# Antibody Fv variants against a Eubacteriales sporulation protein

Target, a sporulation protein from Eubacteriales: MRGQKNDDVTRTDSAGVFADALGGETLLTLIGTRAVHIENYRSILVYTDSEIRIQCRHYILSVSGKKLKICYYDKDEMKISGRLEVIRFE

Starting Fv, with heavy (HC) and light (LC) chains each numbered sequentially: VH: QVQLVQSGAEVKKPGSSVKVSCKASGYTFTSHSISWVRQAPGQGLEYLGIILPFDGAANYNEKFKGRVTITADKSTSTAYMELSSLRSEDTAVYYCARGSSPYSKVVGFGDVWGQGTMVTVSS VL: DVVMTQSPLSLPVTLGQPASISCRSSQSLQLPSGNTLLYWFQQRPGQSPRRLIYKASNLDSGVPDRFSGSGSGTDFTLKISRVEAEDVGVYYCMQDDESPYTFGQGTKLEIK

In silico complex, binder last:
Amino acid sequence: MRGQKNDDVTRTDSAGVFADALGGETLLTLIGTRAVHIENYRSILVYTDSEIRIQCRHYILSVSGKKLKICYYDKDEMKISGRLEVIRFE
Amino acid sequence: QVQLVQSGAEVKKPGSSVKVSCKASGYTFTSHSISWVRQAPGQGLEYLGIILPFDGAANYNEKFKGRVTITADKSTSTAYMELSSLRSEDTAVYYCARGSSPYSKVVGFGDVWGQGTMVTVSS
Amino acid sequence: DVVMTQSPLSLPVTLGQPASISCRSSQSLQLPSGNTLLYWFQQRPGQSPRRLIYKASNLDSGVPDRFSGSGSGTDFTLKISRVEAEDVGVYYCMQDDESPYTFGQGTKLEIK
């Protein structure tokens, strides 16, 4: 799913180049049921303590549960914690 | 130029409430989080909570549960922190600080801070 | 809560000499990406905090290159290669890996 145009990613040493290395794919890392780490997302659509919805390149990622919070985020990655119950791709 | 400008100093009595404002300029207000941090005289920094202004979602340090409310007004690019049931130990300088954006190369917490607002709680 | 422990709490330094400040977290601050959610802030007397370092080792824009950050996991160091008079103030480490965000106690740097 890496982009077909390598010229935007080539040899530059800036932080922006590393963000494009995933080719638009979102990488999820589950830390048990208490946190999920998300790389290469586009925007935050909904943020409540029961549902957080994240825009990705080709789908919306829905994280549902209780006491959900975004502990950290920047342009490239985020960490959601709480009691995770459902992860859905829409 | 990115700026966070806070409201002026306040003197309050125990049991009352205070609401501190933080007006943002020089960037798209809804694109970045705003956090609140306080510092008691001669002491360290203490986190109160954070808001995402685009939808008003806020998250709080549990230590202040029920006493802190953080809000944002998109039309005036202003964030607010309200602390209720004031006690003498709430005497501190209160800071707002800008945080991350999913739309910007700004990374992480605290790249821009307000000038601070002294809140004095005394009888 | 993640506990951030700084040492020393008071650091008198001769102008032009190096300084080193240690910070230890009660749990790893490393994300699965490899990035480490550790910050250093400087607070000069009477001023708001100023960010120096983000993600443990990245120097913020406009910060002199005599400042550097290192470490991973739970042990971190802020170094000043040659202390200048303008470096007087209190230095804080901070984490945003877990809510609530927490700061170290601060290290007061003074010129002796």

All structures and binding outcomes described here were computed, and none was measured.

## Round 1: HC N59Q/LC L31Y

HC N59Q/LC L31Y was predicted to be very harmful, and the starting design was kept. HC N59 had rested against target K69, and LC L31 against target H37, E77 and K79. The variant could not be placed reliably on the target. Either larger side chain may have crowded the interface, but their effects could not be separated.

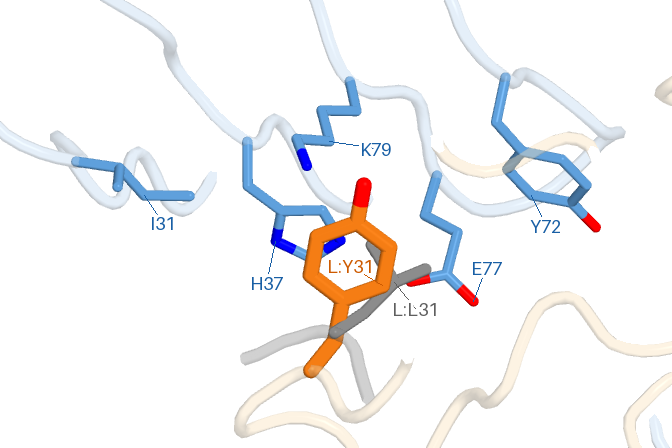
LC L31Y is overlaid on the earlier pose, with the old side chain gray, the new one orange, and target I31, H37, Y72, E77 and K79 blue. Each close-up shows one of several predicted models, with close polar atoms joined by dashes; the discussion ignores those that don't recur across predictions.

## Round 2: LC L37I

LC L37I was predicted to be harmless but offered no advantage, so leucine stayed. Both isomers lay against target Y72, consistent with their similar size and hydrophobicity. Elsewhere, LC D96 gained a backbone hydrogen bond with target Y72, while HC K105 lost contact with target K75.

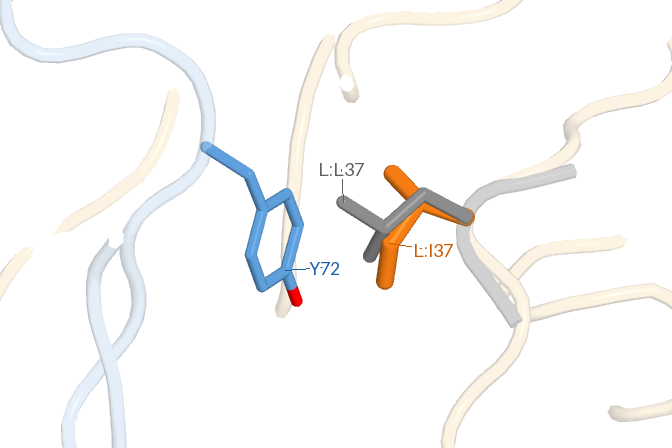
LC L37I is shown beside target Y72.

## Round 3: HC S33D/LC E98D

With HC S33D/LC E98D, the modelled interface improved, and both mutations were carried forward. In CDR-H1, HC S33 had only grazed target Y73, whereas aspartate packed against it and formed a hydrogen bond. Shortening LC E98 removed its salt bridge to target K79, leaving faint contact with target C71 and S81. The gain at the tyrosine plausibly outweighed that loss, although neither mutation was tested alone.

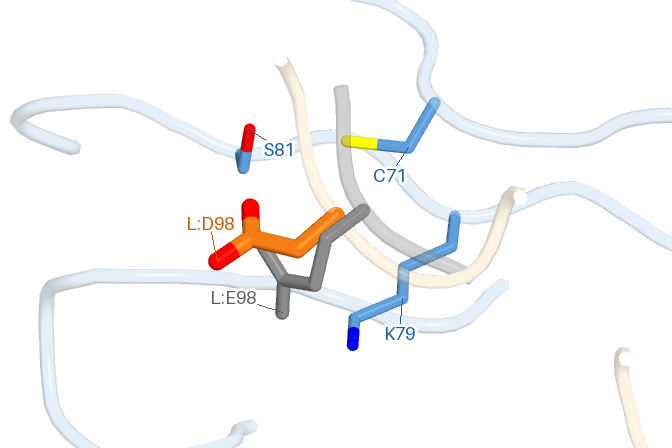
LC E98D is shown with target C71, K79 and S81.

## Round 4: LC N35K

The predicted effect of LC N35K was positive, making this the best design so far. The CDR-L1 asparagine had hydrogen-bonded to target E77. Lysine lay along that residue and formed salt bridges with both it and target D74. A long, positive side chain appeared to suit this acidic patch, even though LC L31 lost its packing against target H37 and K79.

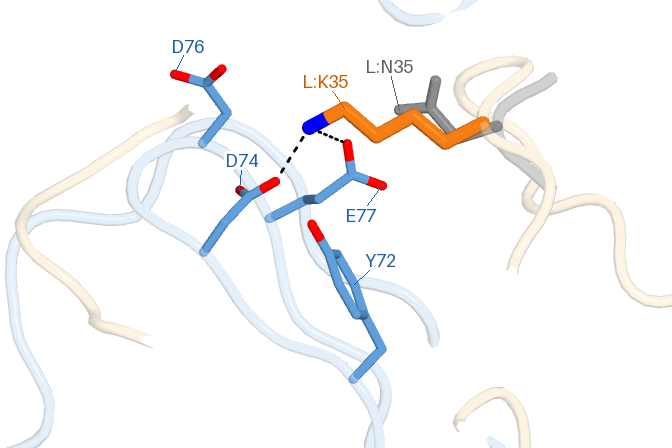
LC N35K appears among target Y72, D74, D76 and E77.

## Round 5: LC D98H

LC D98H was predicted to be harmful and was dropped. In the best design so far, LC D98 in CDR-L3 had come to hydrogen-bond with target S81. Histidine lost that bond and only brushed target C71 and K79, suggesting that its ring could not replace the compact carboxylate as a partner for the serine.

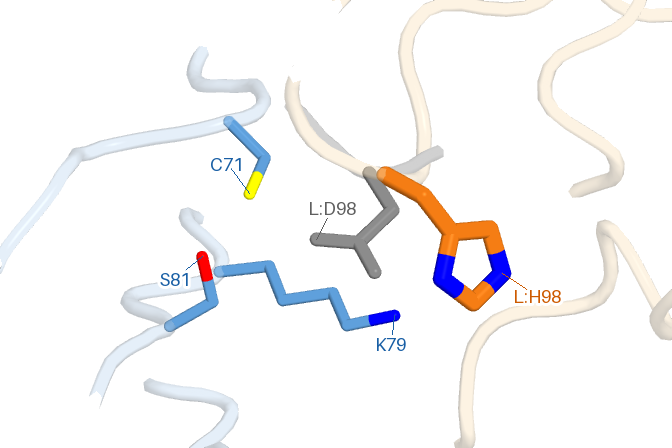
LC D98H is drawn with target C71, K79 and S81.

## Round 6: LC P32L

The modelled interface deteriorated with LC P32L, so proline was retained. Both residues sat against target T29 and H37, leaving the result unexplained by local contacts. Proline may have helped by restraining CDR-L1. Farther away, HC L52 and HC P53 both lost their packing against target Y73.

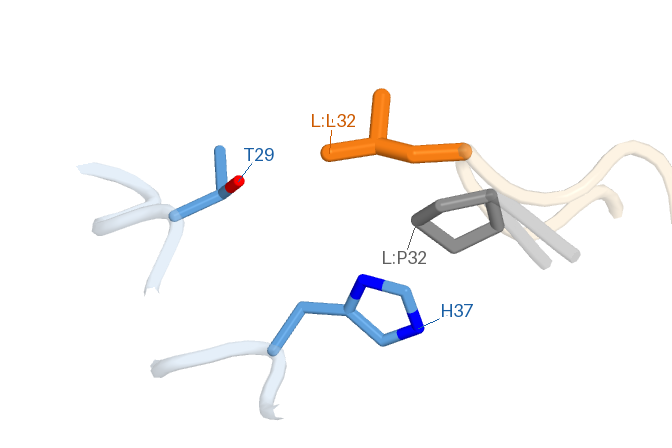
LC P32L appears beside target T29 and H37.

## Round 7: HC P53I/LC P32Q

HC P53I/LC P32Q had a strongly negative predicted effect and was discarded. HC P53 had leaned on target Y73, but isoleucine found no lasting partner. LC Q32 kept the contact with target T29 and lost that with H37. Removing both prolines may have loosened CDR-H2 and CDR-L1 together, though the share due to each remained unknown.

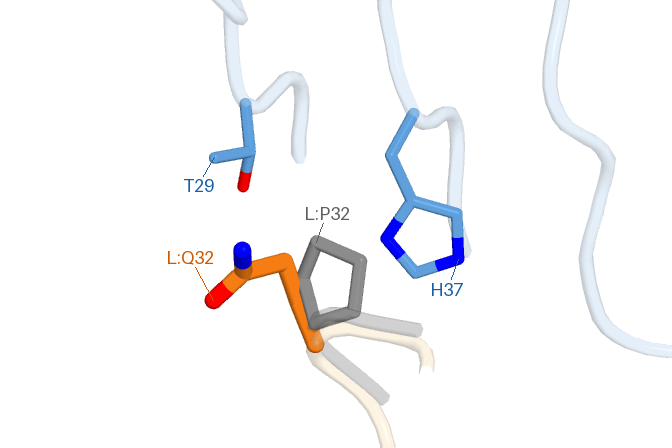
LC P32Q is shown with target T29 and H37, with the old binder overlaid on the new pose.

## Round 8: LC S33A/LC S99G

The pair LC S33A/LC S99G was predicted to be harmful, and both serines stayed. Alanine lacked the hydroxyl through which LC S33 had bonded to target E77. LC S99 had only skimmed target K69 and C71, while glycine made a backbone hydrogen bond to target S81. That bond may have been too little to offset the missing hydroxyl or a more flexible CDR-L3.

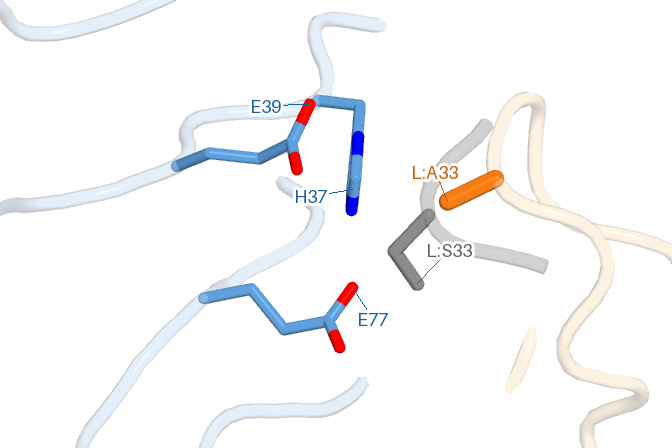
LC S33A is drawn with target H37, E39 and E77.

## Round 9: LC L31T

For LC L31T, the predicted effect was negative, and leucine was kept. In the best design so far, LC L31 packed against target Y72. Threonine made only glancing contact with target H37, Y72 and E77, probably because it was too short and polar to cover the aromatic ring.

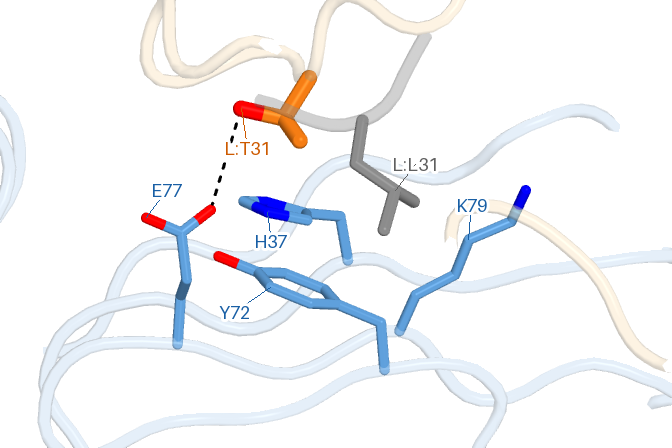
LC L31T appears with target H37, Y72, E77 and K79.

## Round 10: HC N59Y/LC D96V

The modelled interface deteriorated sharply with HC N59Y/LC D96V, and neither mutation was kept. HC Y59 preserved the asparagine's contact with target K69 but lost its hydrogen bond to target Y47. LC V96, like the aspartate before it, scarcely reached target C71 and Y72. The binder also shifted on the target, perhaps to accommodate the bulky tyrosine, although the valine could have contributed.

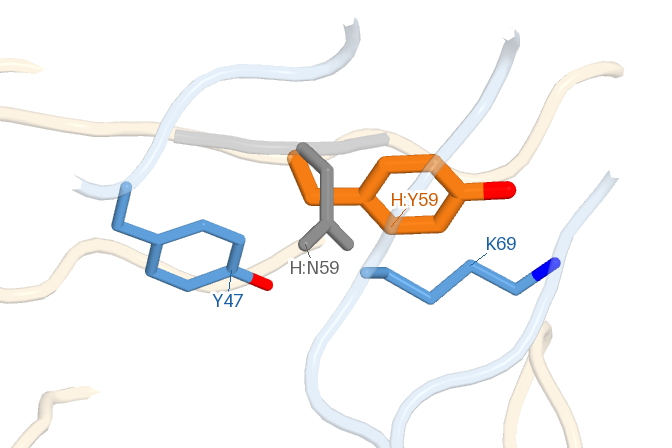
HC N59Y is shown with target Y47 and K69, with the old binder superimposed on the new pose.

## Round 11: LC L31S

LC L31S was predicted to be harmful and was set aside. Serine gave up the leucine's packing against target Y72 and merely grazed that residue and target H37 and E77. Together with the threonine result, this suggested that the position needed more hydrophobic reach than a small hydroxyl-bearing residue could supply.

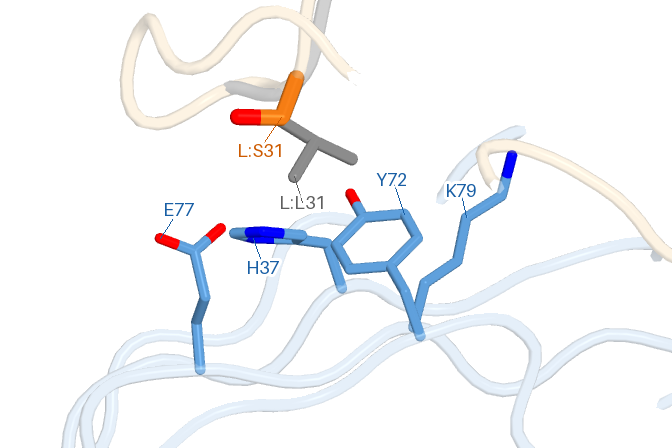
LC L31S is drawn among target H37, Y72, E77 and K79.

## Round 12: HC V107M/LC P32N

The predicted effect of HC V107M/LC P32N was strongly negative, and the pair was dropped. In CDR-H3, methionine retained little of the valine's contact with target D74. LC N32 hydrogen-bonded to target T29 in place of the proline's packing against target T29 and H37. The result again fitted a preference for proline, but the methionine may also have been costly.

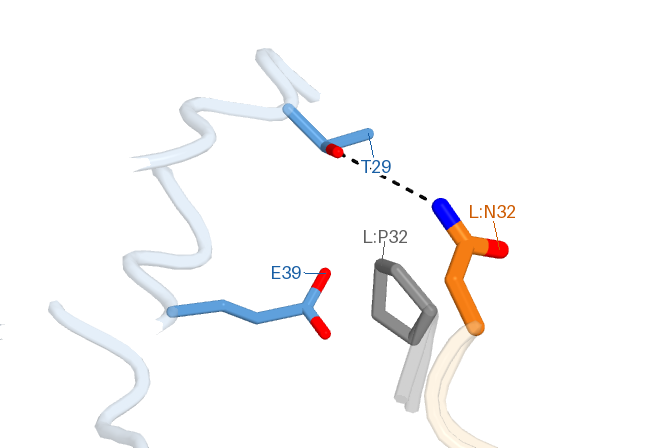
LC P32N appears with target T29 and E39, with the old binder laid over the new pose.

## Round 13: LC L37I

LC L37I, now combined with the mutations from rounds 3 and 4, was predicted to be harmful and was not adopted. Isoleucine still met target Y72, as leucine had. However, HC L52 and HC P53 lost their packing against target Y73, and HC V107 against target D74. The contrast with round 2 suggested that tolerance of even a conservative mutation depended on the surrounding sequence.

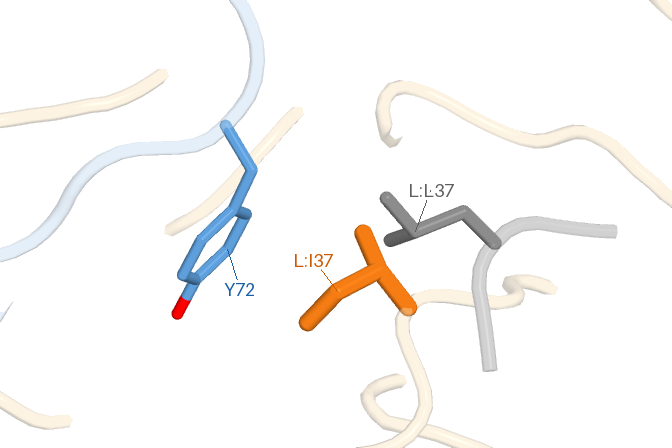
LC L37I is drawn next to target Y72.

## Round 14: LC L37N

With LC L37N, the modelled interface deteriorated markedly, so leucine remained. Asparagine also lay against target Y72, but a polar amide is costly to remove from water and was probably a poorer partner for the ring. The contact of HC V107 with target D74 and the hydrogen bond from LC D98 to target S81 also disappeared.

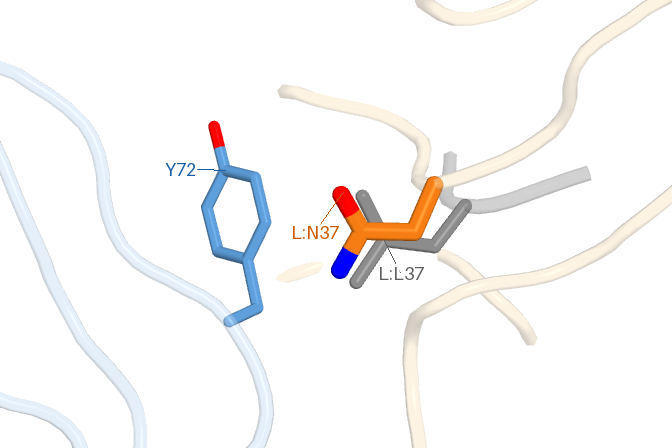
LC L37N is shown alongside target Y72.

## Round 15: HC P53G

HC P53G had a negative predicted effect and was not carried forward. Proline had rested on target Y73, whereas glycine made no persistent contact. Exchanging the most constrained residue for the most flexible may have cost CDR-H2 its shape as well as some packing surface.

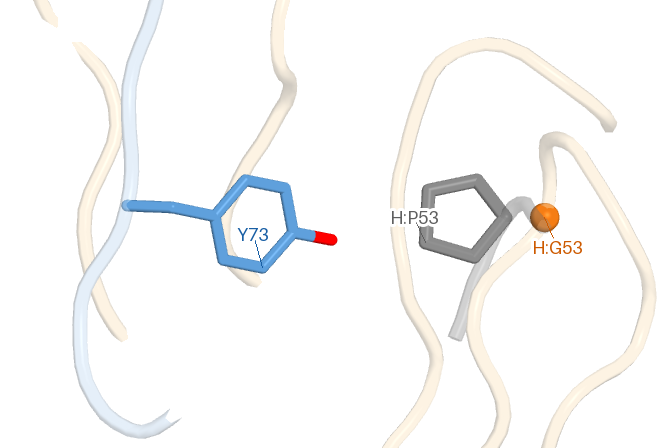
HC P53G appears with target Y73.

## Round 16: HC D55L

HC D55L was predicted to be helpful and was kept. The CDR-H2 aspartate had bonded to the backbone of target Y47 in the starting design but had no stable partner in the best design so far. Leucine settled against target I44 and L45, so the gain probably came from replacing an idle charge with hydrophobic packing. Nearby, HC N59 switched its hydrogen bond from target Y47 to D49, and HC P53 lost contact with target Y73.

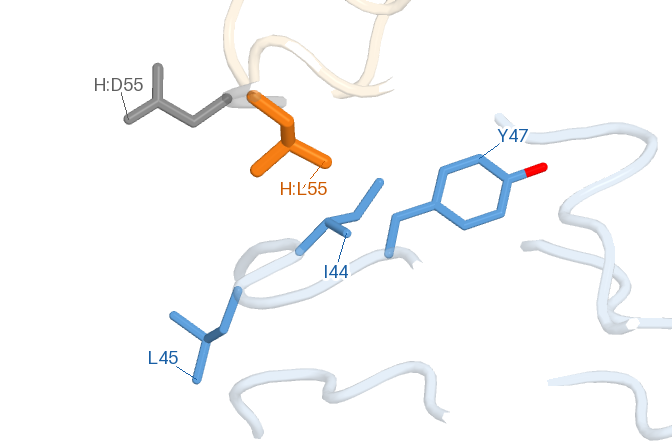
HC D55L is shown with target I44, L45 and Y47, with the old binder overlaid on the new pose.

## What the target favored

The best design overall carried HC S33D/HC D55L/LC N35K/LC E98D, and its modelled interface was greatly improved over the start and confidently placed.

Final Fv: VH: QVQLVQSGAEVKKPGSSVKVSCKASGYTFTSHDISWVRQAPGQGLEYLGIILPFLGAANYNEKFKGRVTITADKSTSTAYMELSSLRSEDTAVYYCARGSSPYSKVVGFGDVWGQGTMVTVSS VL: DVVMTQSPLSLPVTLGQPASISCRSSQSLQLPSGKTLLYWFQQRPGQSPRRLIYKASNLDSGVPDRFSGSGSGTDFTLKISRVEAEDVGVYYCMQDDDSPYTFGQGTKLEIK

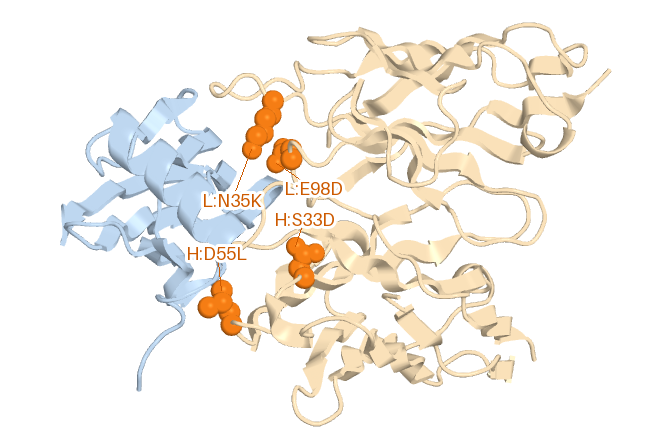
The whole final complex shows the target in pale blue, the binder in pale orange, and side chains that differ from the start as orange spheres.

The predictions favored a binder centred on two neighbouring tyrosines in a target strand. Target Y72 was best served by leucines at LC 31 and LC 37. Target Y73 was surrounded by HC L52, F54, S100 and P102, with a hydrogen bond from HC D33, whose benefit was seen only together with LC E98D.

Around this core, the models preferred matching chemistry: lysine at LC 35 for acidic target D74 and E77, and leucine at HC 55 for hydrophobic target I44 and L45. Small polar residues at LC 33, LC 98 and HC 59 supplied hydrogen bonds to target E77, S81 and D49, respectively, and prolines were favored at LC 32 and HC 53.

The predictions argued against replacing those prolines, putting small polar residues in place of the leucines beside target Y72, or placing histidine at LC 98. Larger residues at HC 59, HC 107 and LC 31 also looked unfavorable, though that evidence came only from paired mutations.